The target was a sulfurtransferase from Gammaproteobacteria. Its site combined a helical surface bearing aromatic and basic side chains, a connecting loop, and the C-terminal tail.

Target sequence: MAVSASVQLPDGRSLALDEHGYLTDWTAWDGAVAEALARVDGMELTEAHWQVIELLRDYYRQYEIAPPMRALVGALKRRRPDLASSRVLYRLFPEGPARQASRYAGLPIPVSCI

Starting minibinder, 83 residues: SIDPEKGRIETPDFSVKLINILEEDEEKTYIFFAKDKDGQPYLIDYIVNKKGELIDVLANRPLSKKAADMLIELMEKIVKRLQ

In silico complex, binder last:
Amino acid sequence: MAVSASVQLPDGRSLALDEHGYLTDWTAWDGAVAEALARVDGMELTEAHWQVIELLRDYYRQYEIAPPMRALVGALKRRRPDLASSRVLYRLFPEGPARQASRYAGLPIPVSCI
Amino acid sequence: SIDPEKGRIETPDFSVKLINILEEDEEKTYIFFAKDKDGQPYLIDYIVNKKGELIDVLANRPLSKKAADMLIELMEKIVKRLQ
């Protein structure tokens, strides 16, 4: 039986997640959502994590696309070149930077194909 | 910075705009934002080797062969304008 997933916030909100654990309504997101999702993974969000998360939300506002790895690195090079490498990003987000950071940012799973 | 007039093409089927260039040791990636005639957005990596030869094209969603061929032609035109 499929069960709808949700994230429970300390302030009493319950927000819907899709079957992969991604927030279904990106407009309902705030920092408490990011912290709750990161806590499930045992992760504390540092300033560097927040810079990536904020960049992802800006990108999605502009393009309506969650950026895959190359686009993420390219966008970071303009704003935070010190974070704009695969090595640094995998240290921040060990499960996969584009995917993990988009999840905390309340954005859809990024995809790359062809 | 990318010259807006050189970095975009509009046709009845697609609008295509170069939004970033990522240079790596062995590859250069031109990152394009495109919309089809229905407004569906696409993010596309146009990846060239050190010689400038196209080695891969990756998109954030599936493209028909016809759409992919059209987009590659437009992106190639933009890349050539910038050289």

The binder laid a β-sheet against this site. Its Ile19, Phe33, Pro41 and Leu43 covered a patch formed by target Tyr59, Tyr63, Ile65 and Pro68, while its Leu22, Glu27, Thr29 and Asp45 surrounded target Arg70. All structures and binding outcomes described here were computed predictions, not measurements. Each design was compared with the parent, the best design up to that point, and only improvements were carried forward.

Introduced into the starting binder, Leu22Gln, Leu43Asp and Leu58Gln produced a large loss in predicted binding. No reliable complex emerged. Leu43, on strand 4, had rested against target Tyr59, Ile65 and Pro68, where burying a carboxylate would probably be costly, although the other two mutations also removed hydrophobic surface.

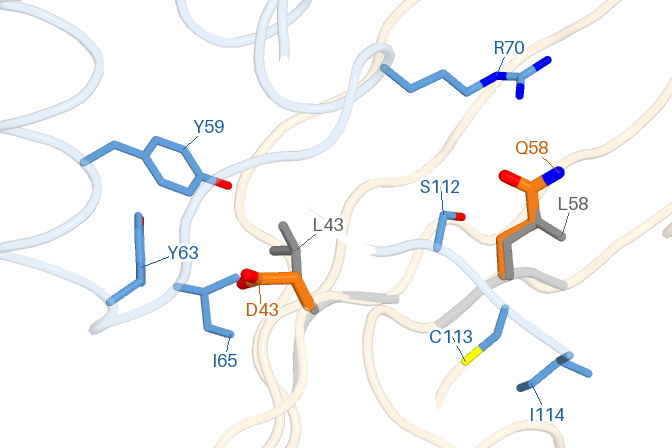
Leu43Asp and Leu58Gln laid onto the parent's pose near target Tyr59, Ile65 and Ile114, with old side chains gray, new ones orange and target residues blue. Dashes in these pictures mark polar contacts in a single prediction; the discussion ignores those that don't recur across predictions.

Predicted engagement of the target by the Leu22Phe, Asn60Glu and Pro62Asn variant waned sharply. Leu22 had lain along the target helix from Arg70 to Lys77, and the two loop residues had touched target Ile65 and Cys113. The variant could not be placed with confidence, so added bulk, charge and loop flexibility all remained possible causes.

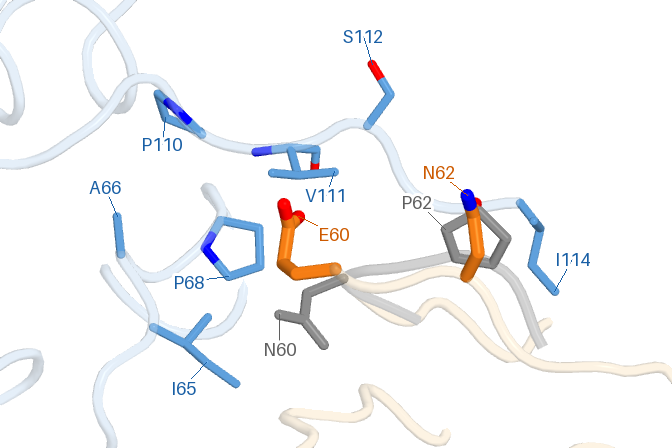
Asn60Glu and Pro62Asn near target Ile65, Pro68 and Val111.

With Leu43Met and Ala59Met in place, modelled binding fell steeply. The binding mode became uncertain. Methionine may have fitted the hydrophobic patch less well than leucine, or crowded strand 5 where Ala59 had made a backbone hydrogen bond to target Cys113.

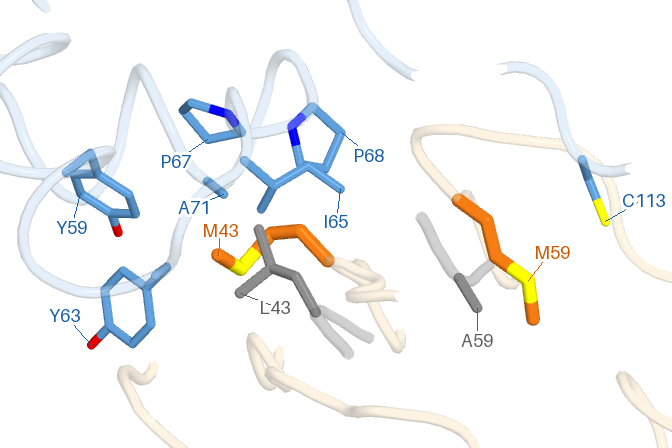
Leu43Met and Ala59Met near target Tyr59, Ile65, Pro68 and Cys113.

The binder with Asn20Asp was a stronger predicted hit than the parent, and replaced it. On strand 2, a hydrogen bond to the backbone of target Gly74 gave way to a salt bridge with target Arg78, suggesting that a carboxylate suited this basic helix better than an amide. Among other shifts, target Arg70 exchanged its salt bridge to binder Glu27 for one to Asp45.

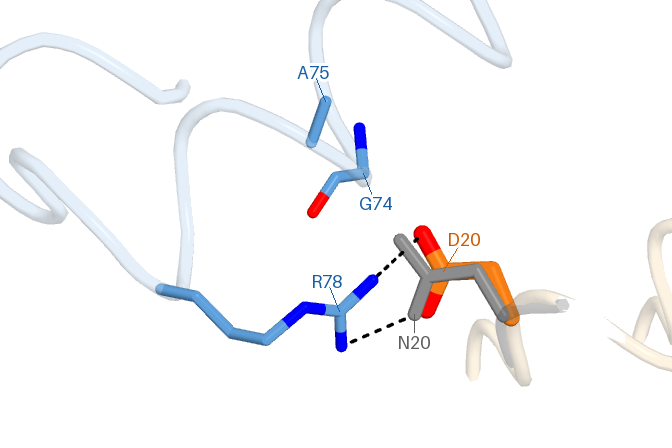
Asn20Asp beside target Gly74, Ala75 and Arg78.

What Asn60Leu produced was weaker predicted binding. The loop asparagine had only grazed the target, whereas leucine settled against target Pro68 and Val111. Binder Thr29 meanwhile lost its packing against target Arg70, and the added hydrophobic contact apparently did not repay the disturbance.

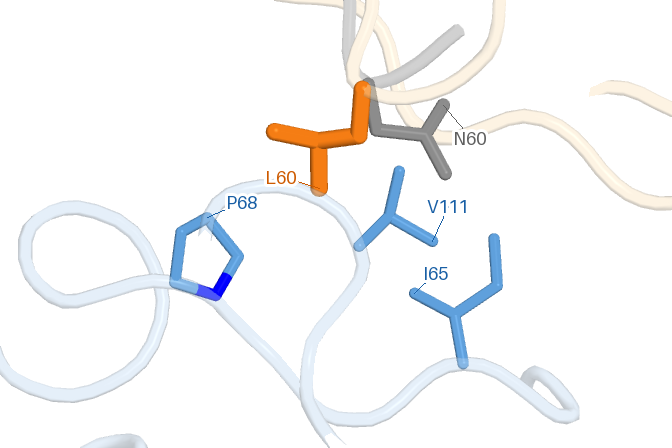
Asn60Leu beside target Ile65, Pro68 and Val111.

Introduced into the parent, Phe33Trp, Val57Ile and Arg61Lys produced a gain in predicted binding, and all were kept. On strand 3, tryptophan preserved the packing against target Tyr63 and added a hydrogen bond to its backbone, which an indole NH can donate and a phenyl ring cannot. Binder Lys35 also gained a salt bridge to target Glu64. Positions 57 and 61 made no lasting contact, making Trp33 a plausible but unproven source of the gain.

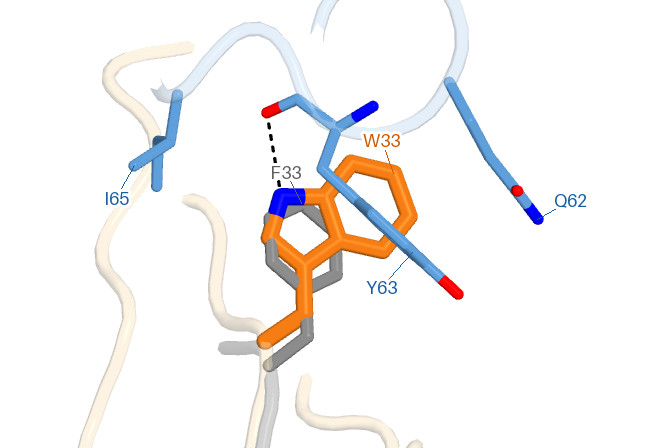
Phe33Trp beside target Gln62, Tyr63 and Ile65.

Computed engagement by the Glu24Gln and Trp33Phe variant dropped markedly. Phenylalanine still met target Tyr63, but the hydrogen bond vanished, as did the bridge from binder Lys35 to target Glu64. Neutralizing loop residue Glu24 also removed a salt bridge it had made with target Arg70, so either mutation could have contributed.

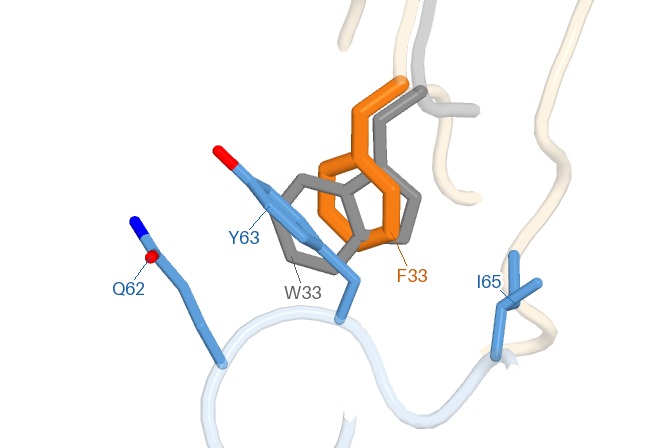
Trp33Phe beside target Gln62, Tyr63 and Ile65.

With Ile19Val, Trp33Thr and Asp45Tyr in place, predicted binding fell far below the parent's. No dependable arrangement was found. Two side chains that had covered target Tyr63 were shortened and an acidic partner of target Arg70 was removed, probably undermining both regions at once.

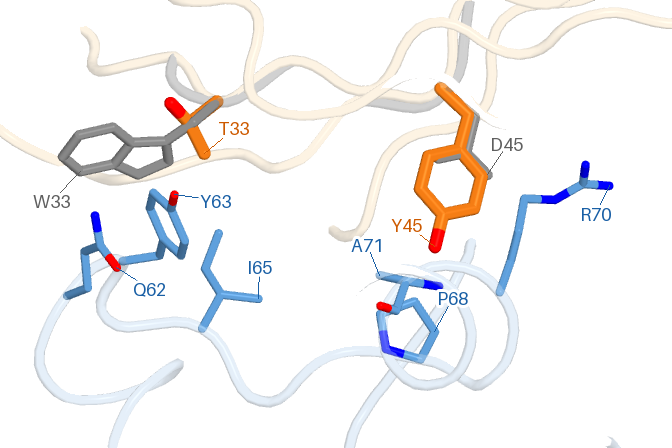
Asp45Tyr and Trp33Thr laid onto the parent's pose near target Tyr63, Ile65 and Arg70.

The binder with Pro41Lys and Leu43Phe was a much weaker predicted hit than the parent. It docked differently. Lysine gave up the proline's contacts with target Glu64 and Ile65, while phenylalanine lay against target Tyr63, Glu64 and Ile65 and no longer against Pro68. Strand 4 appeared to need more compact, nonpolar side chains here.

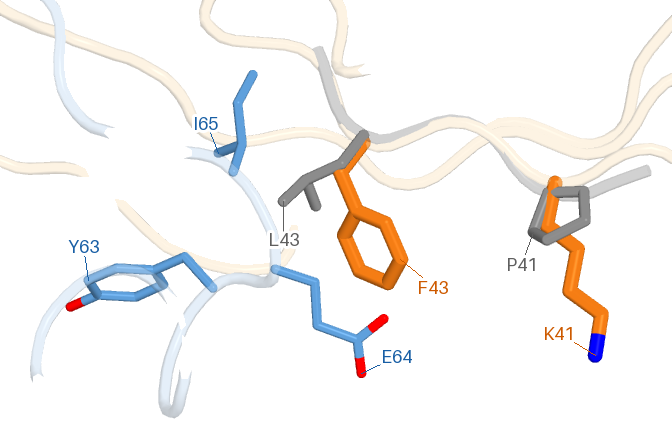
Leu43Phe and Pro41Lys near target Tyr63, Glu64 and Ile65, with the parent laid onto the new pose.

What Ile19Arg, Trp33Tyr and Asn60Trp produced was far weaker modelled binding. The complex was poorly defined. A charge had been placed beside target Tyr63, the indole was gone, and a large ring occupied a loop position that had only skimmed the target. Any of these could have been responsible.

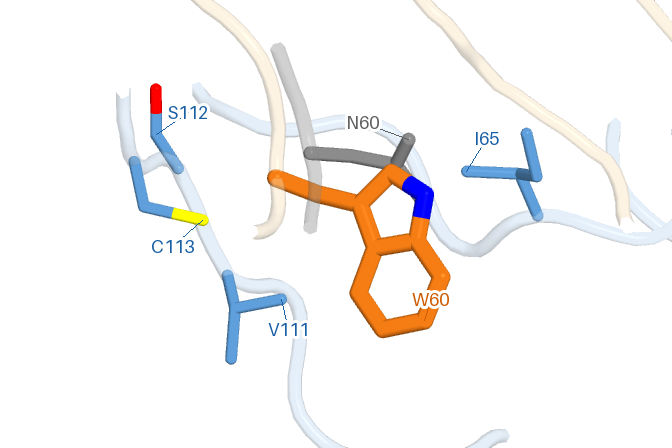
Asn60Trp laid onto the parent's pose near target Ile65, Val111 and Cys113.

Introduced together, Trp33His, Leu43Ile and Ala59Gly produced a large predicted loss in binding. The binder found no convincing seat on the target. Histidine offered target Tyr63 less surface, isoleucine altered the shape facing target Ile65 and Pro68, and glycine may have loosened strand 5.

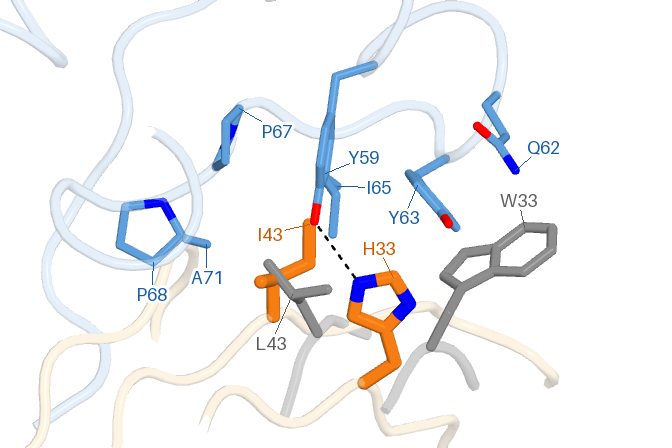
Leu43Ile and Trp33His near target Tyr59, Tyr63, Ile65 and Pro68.

Predicted engagement by the Lys17Arg and Asp56Asn variant intensified, and this design became the parent. Arg17, on strand 2, just reached target Tyr63, while position 56 on strand 5 remained without steady contact. Binder Leu43 regained packing against target Tyr59. These small changes did not clearly explain the gain or assign it to either mutation.

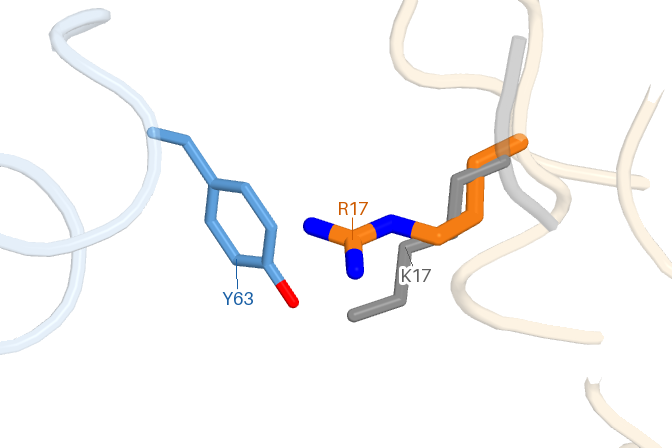
Lys17Arg beside target Tyr63.

With Leu63Tyr in place in the binder, computed binding fell. Neither side chain at this loop position held a contact with the target, so the interface offered no explanation.

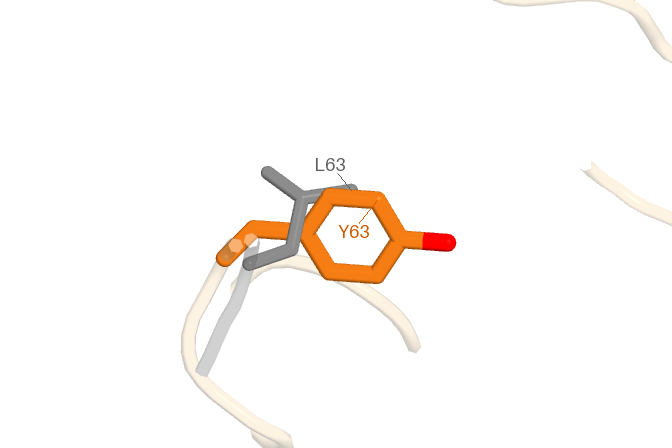
Binder mutation Leu63Tyr, with no target residue close enough to be drawn.

The binder with Leu54Pro, Leu58Phe and Leu63Tyr was a weaker predicted hit than the parent. Phe58 kept the leucine's contact with target Ile114, and the two loop positions stayed out of the interface. However, binder Leu43 lost its packing against target Tyr59, as did binder Pro62 against target Cys113, hinting at an indirect disturbance.

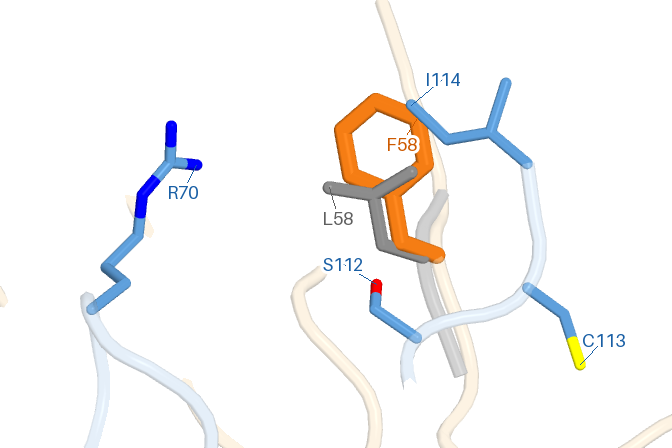
Leu58Phe near target Arg70, Ser112, Cys113 and Ile114.

What Leu58Phe produced alone was also weaker predicted binding. The ring merely brushed target Cys113 and Ile114, and binder Leu43 and Asn60 lost their packing against target Tyr59 and Ile65, respectively. Leucine seemed to fit beside the target's tail better than a rigid aromatic group.

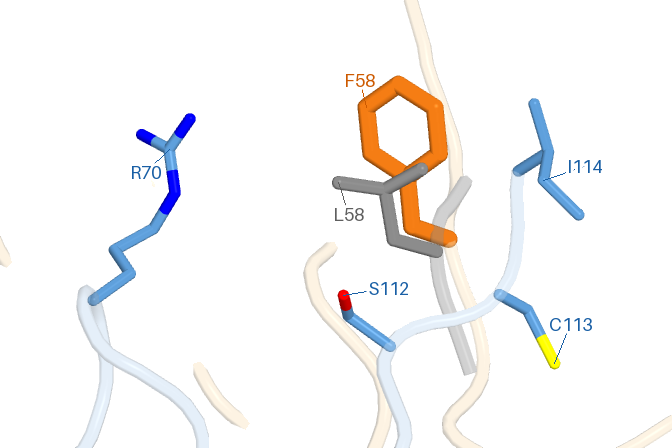
Leu58Phe beside target Arg70, Cys113 and Ile114.

Introduced into the parent, Trp33Phe, Leu43Ile and Leu58Glu produced a loss in modelled binding. Ile43 kept the leucine's partners, and Glu58 traded contact with target Ile114 for a salt bridge to target Arg70. That bridge apparently could not offset the other changes, including the lost hydrogen bond to target Tyr63 and the lost pairing of binder Lys35 with target Glu64.

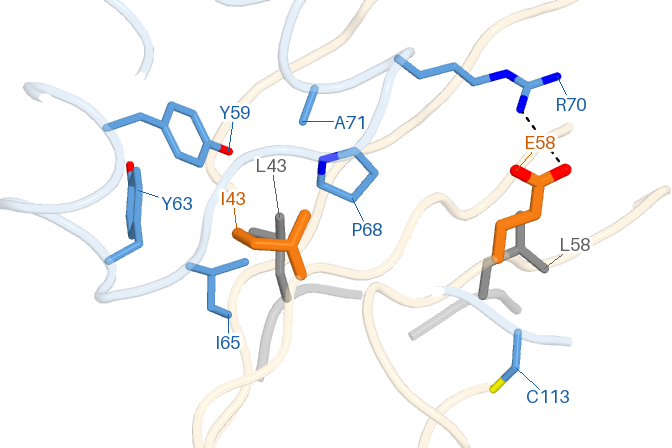
Leu43Ile and Leu58Glu near target Tyr59, Ile65, Pro68 and Arg70.

Expected engagement by the Ile19Leu, Ile31Gly and Ile57Leu variant waned greatly. No trustworthy complex resulted. Glycine removed the side chain that had covered target Ala71, and replacing three β-branched residues, which favor strands, may also have destabilized the sheet.

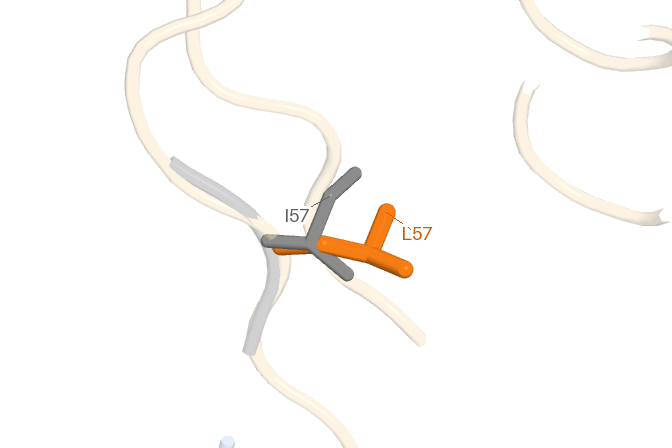
Ile57Leu laid onto the parent's pose, with no target residue close enough to be drawn.

With Arg17His, Glu24Ile and Ala59Arg in place, predicted binding fell. The first two mutations removed light contacts with target Tyr63 and Arg70. Arg59 only skimmed the target's tail and lacked the alanine's backbone hydrogen bond to target Cys113, perhaps because a long side chain hindered close approach.

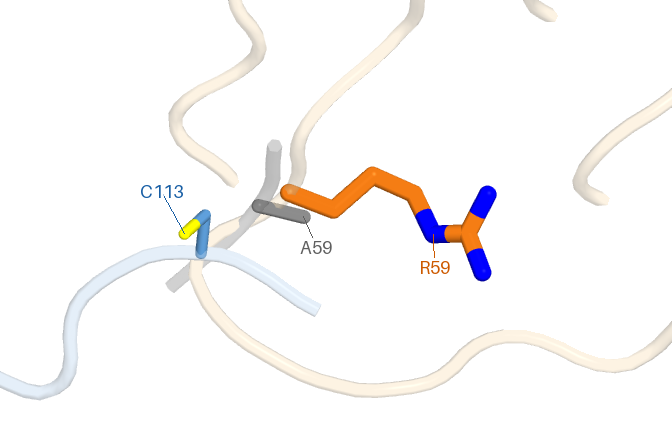
Ala59Arg beside target Cys113.

The binder with Trp33Phe and Leu43Ile was a far weaker predicted hit than the parent. Both positions kept their packing, but the hydrogen bond to target Tyr63 disappeared, along with the bridges from binder Lys35 to target Glu64 and from binder Asp45 to target Arg70. The same pair had cost less when accompanied by Leu58Glu, suggesting that an extra acid near target Arg70 had partly compensated.

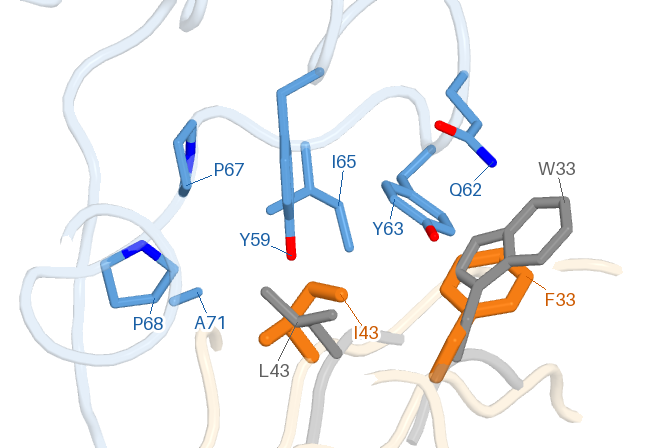
Leu43Ile and Trp33Phe near target Tyr59, Tyr63, Ile65 and Pro68.

The best design overall carried Lys17Arg, Asn20Asp, Phe33Trp, Asp56Asn, Val57Ile and Arg61Lys, and was predicted to bind far better than the starting binder.

Its sequence: SIDPEKGRIETPDFSVRLIDILEEDEEKTYIFWAKDKDGQPYLIDYIVNKKGELINILANKPLSKKAADMLIELMEKIVKRLQ

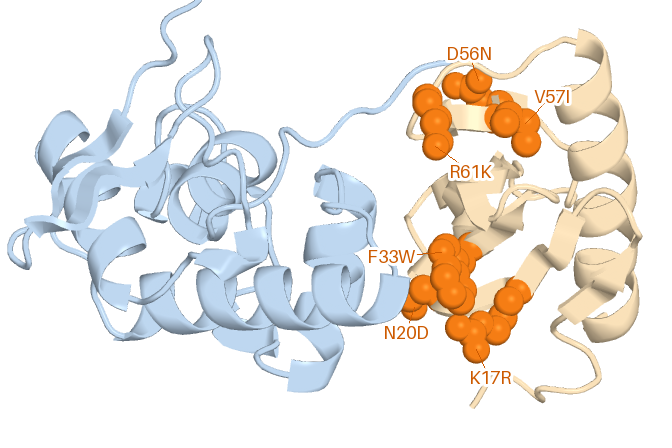
The whole final complex, with the target pale blue, the binder pale orange and the side chains that differ from the start as orange spheres.

Against this target, the predictions favored a closely fitted hydrophobic center. Binder Leu43 and Pro41 covered the patch of target Tyr59, Ile65 and Pro68, Ile31 met target Ala71, and Ile19 and Trp33 lay against target Tyr63, the tryptophan supplying both a ring and a hydrogen bond donor. Around this center they favored complementary charges: Asp20 for target Arg78, Asp45 for target Arg70, and Lys35 for target Glu64. Of the retained mutations, only Asn20Asp was tested alone. Toward the target's tail, they favored keeping binder Leu58, Asn60 and Pro62, with a small Ala59 whose backbone paired with target Cys113.

The predictions disfavored phenylalanine at binder position 58, leucine at 60 and tyrosine at 63, each tested singly. Every design that replaced Trp33, Leu43, Ile19 or Ala59 also fared worse, though always with other mutations present. Extra hydrophobic bulk was no dependable route to better predicted binding, and even conservative exchanges were best avoided when they cost the surrounding hydrogen bonds and salt bridges.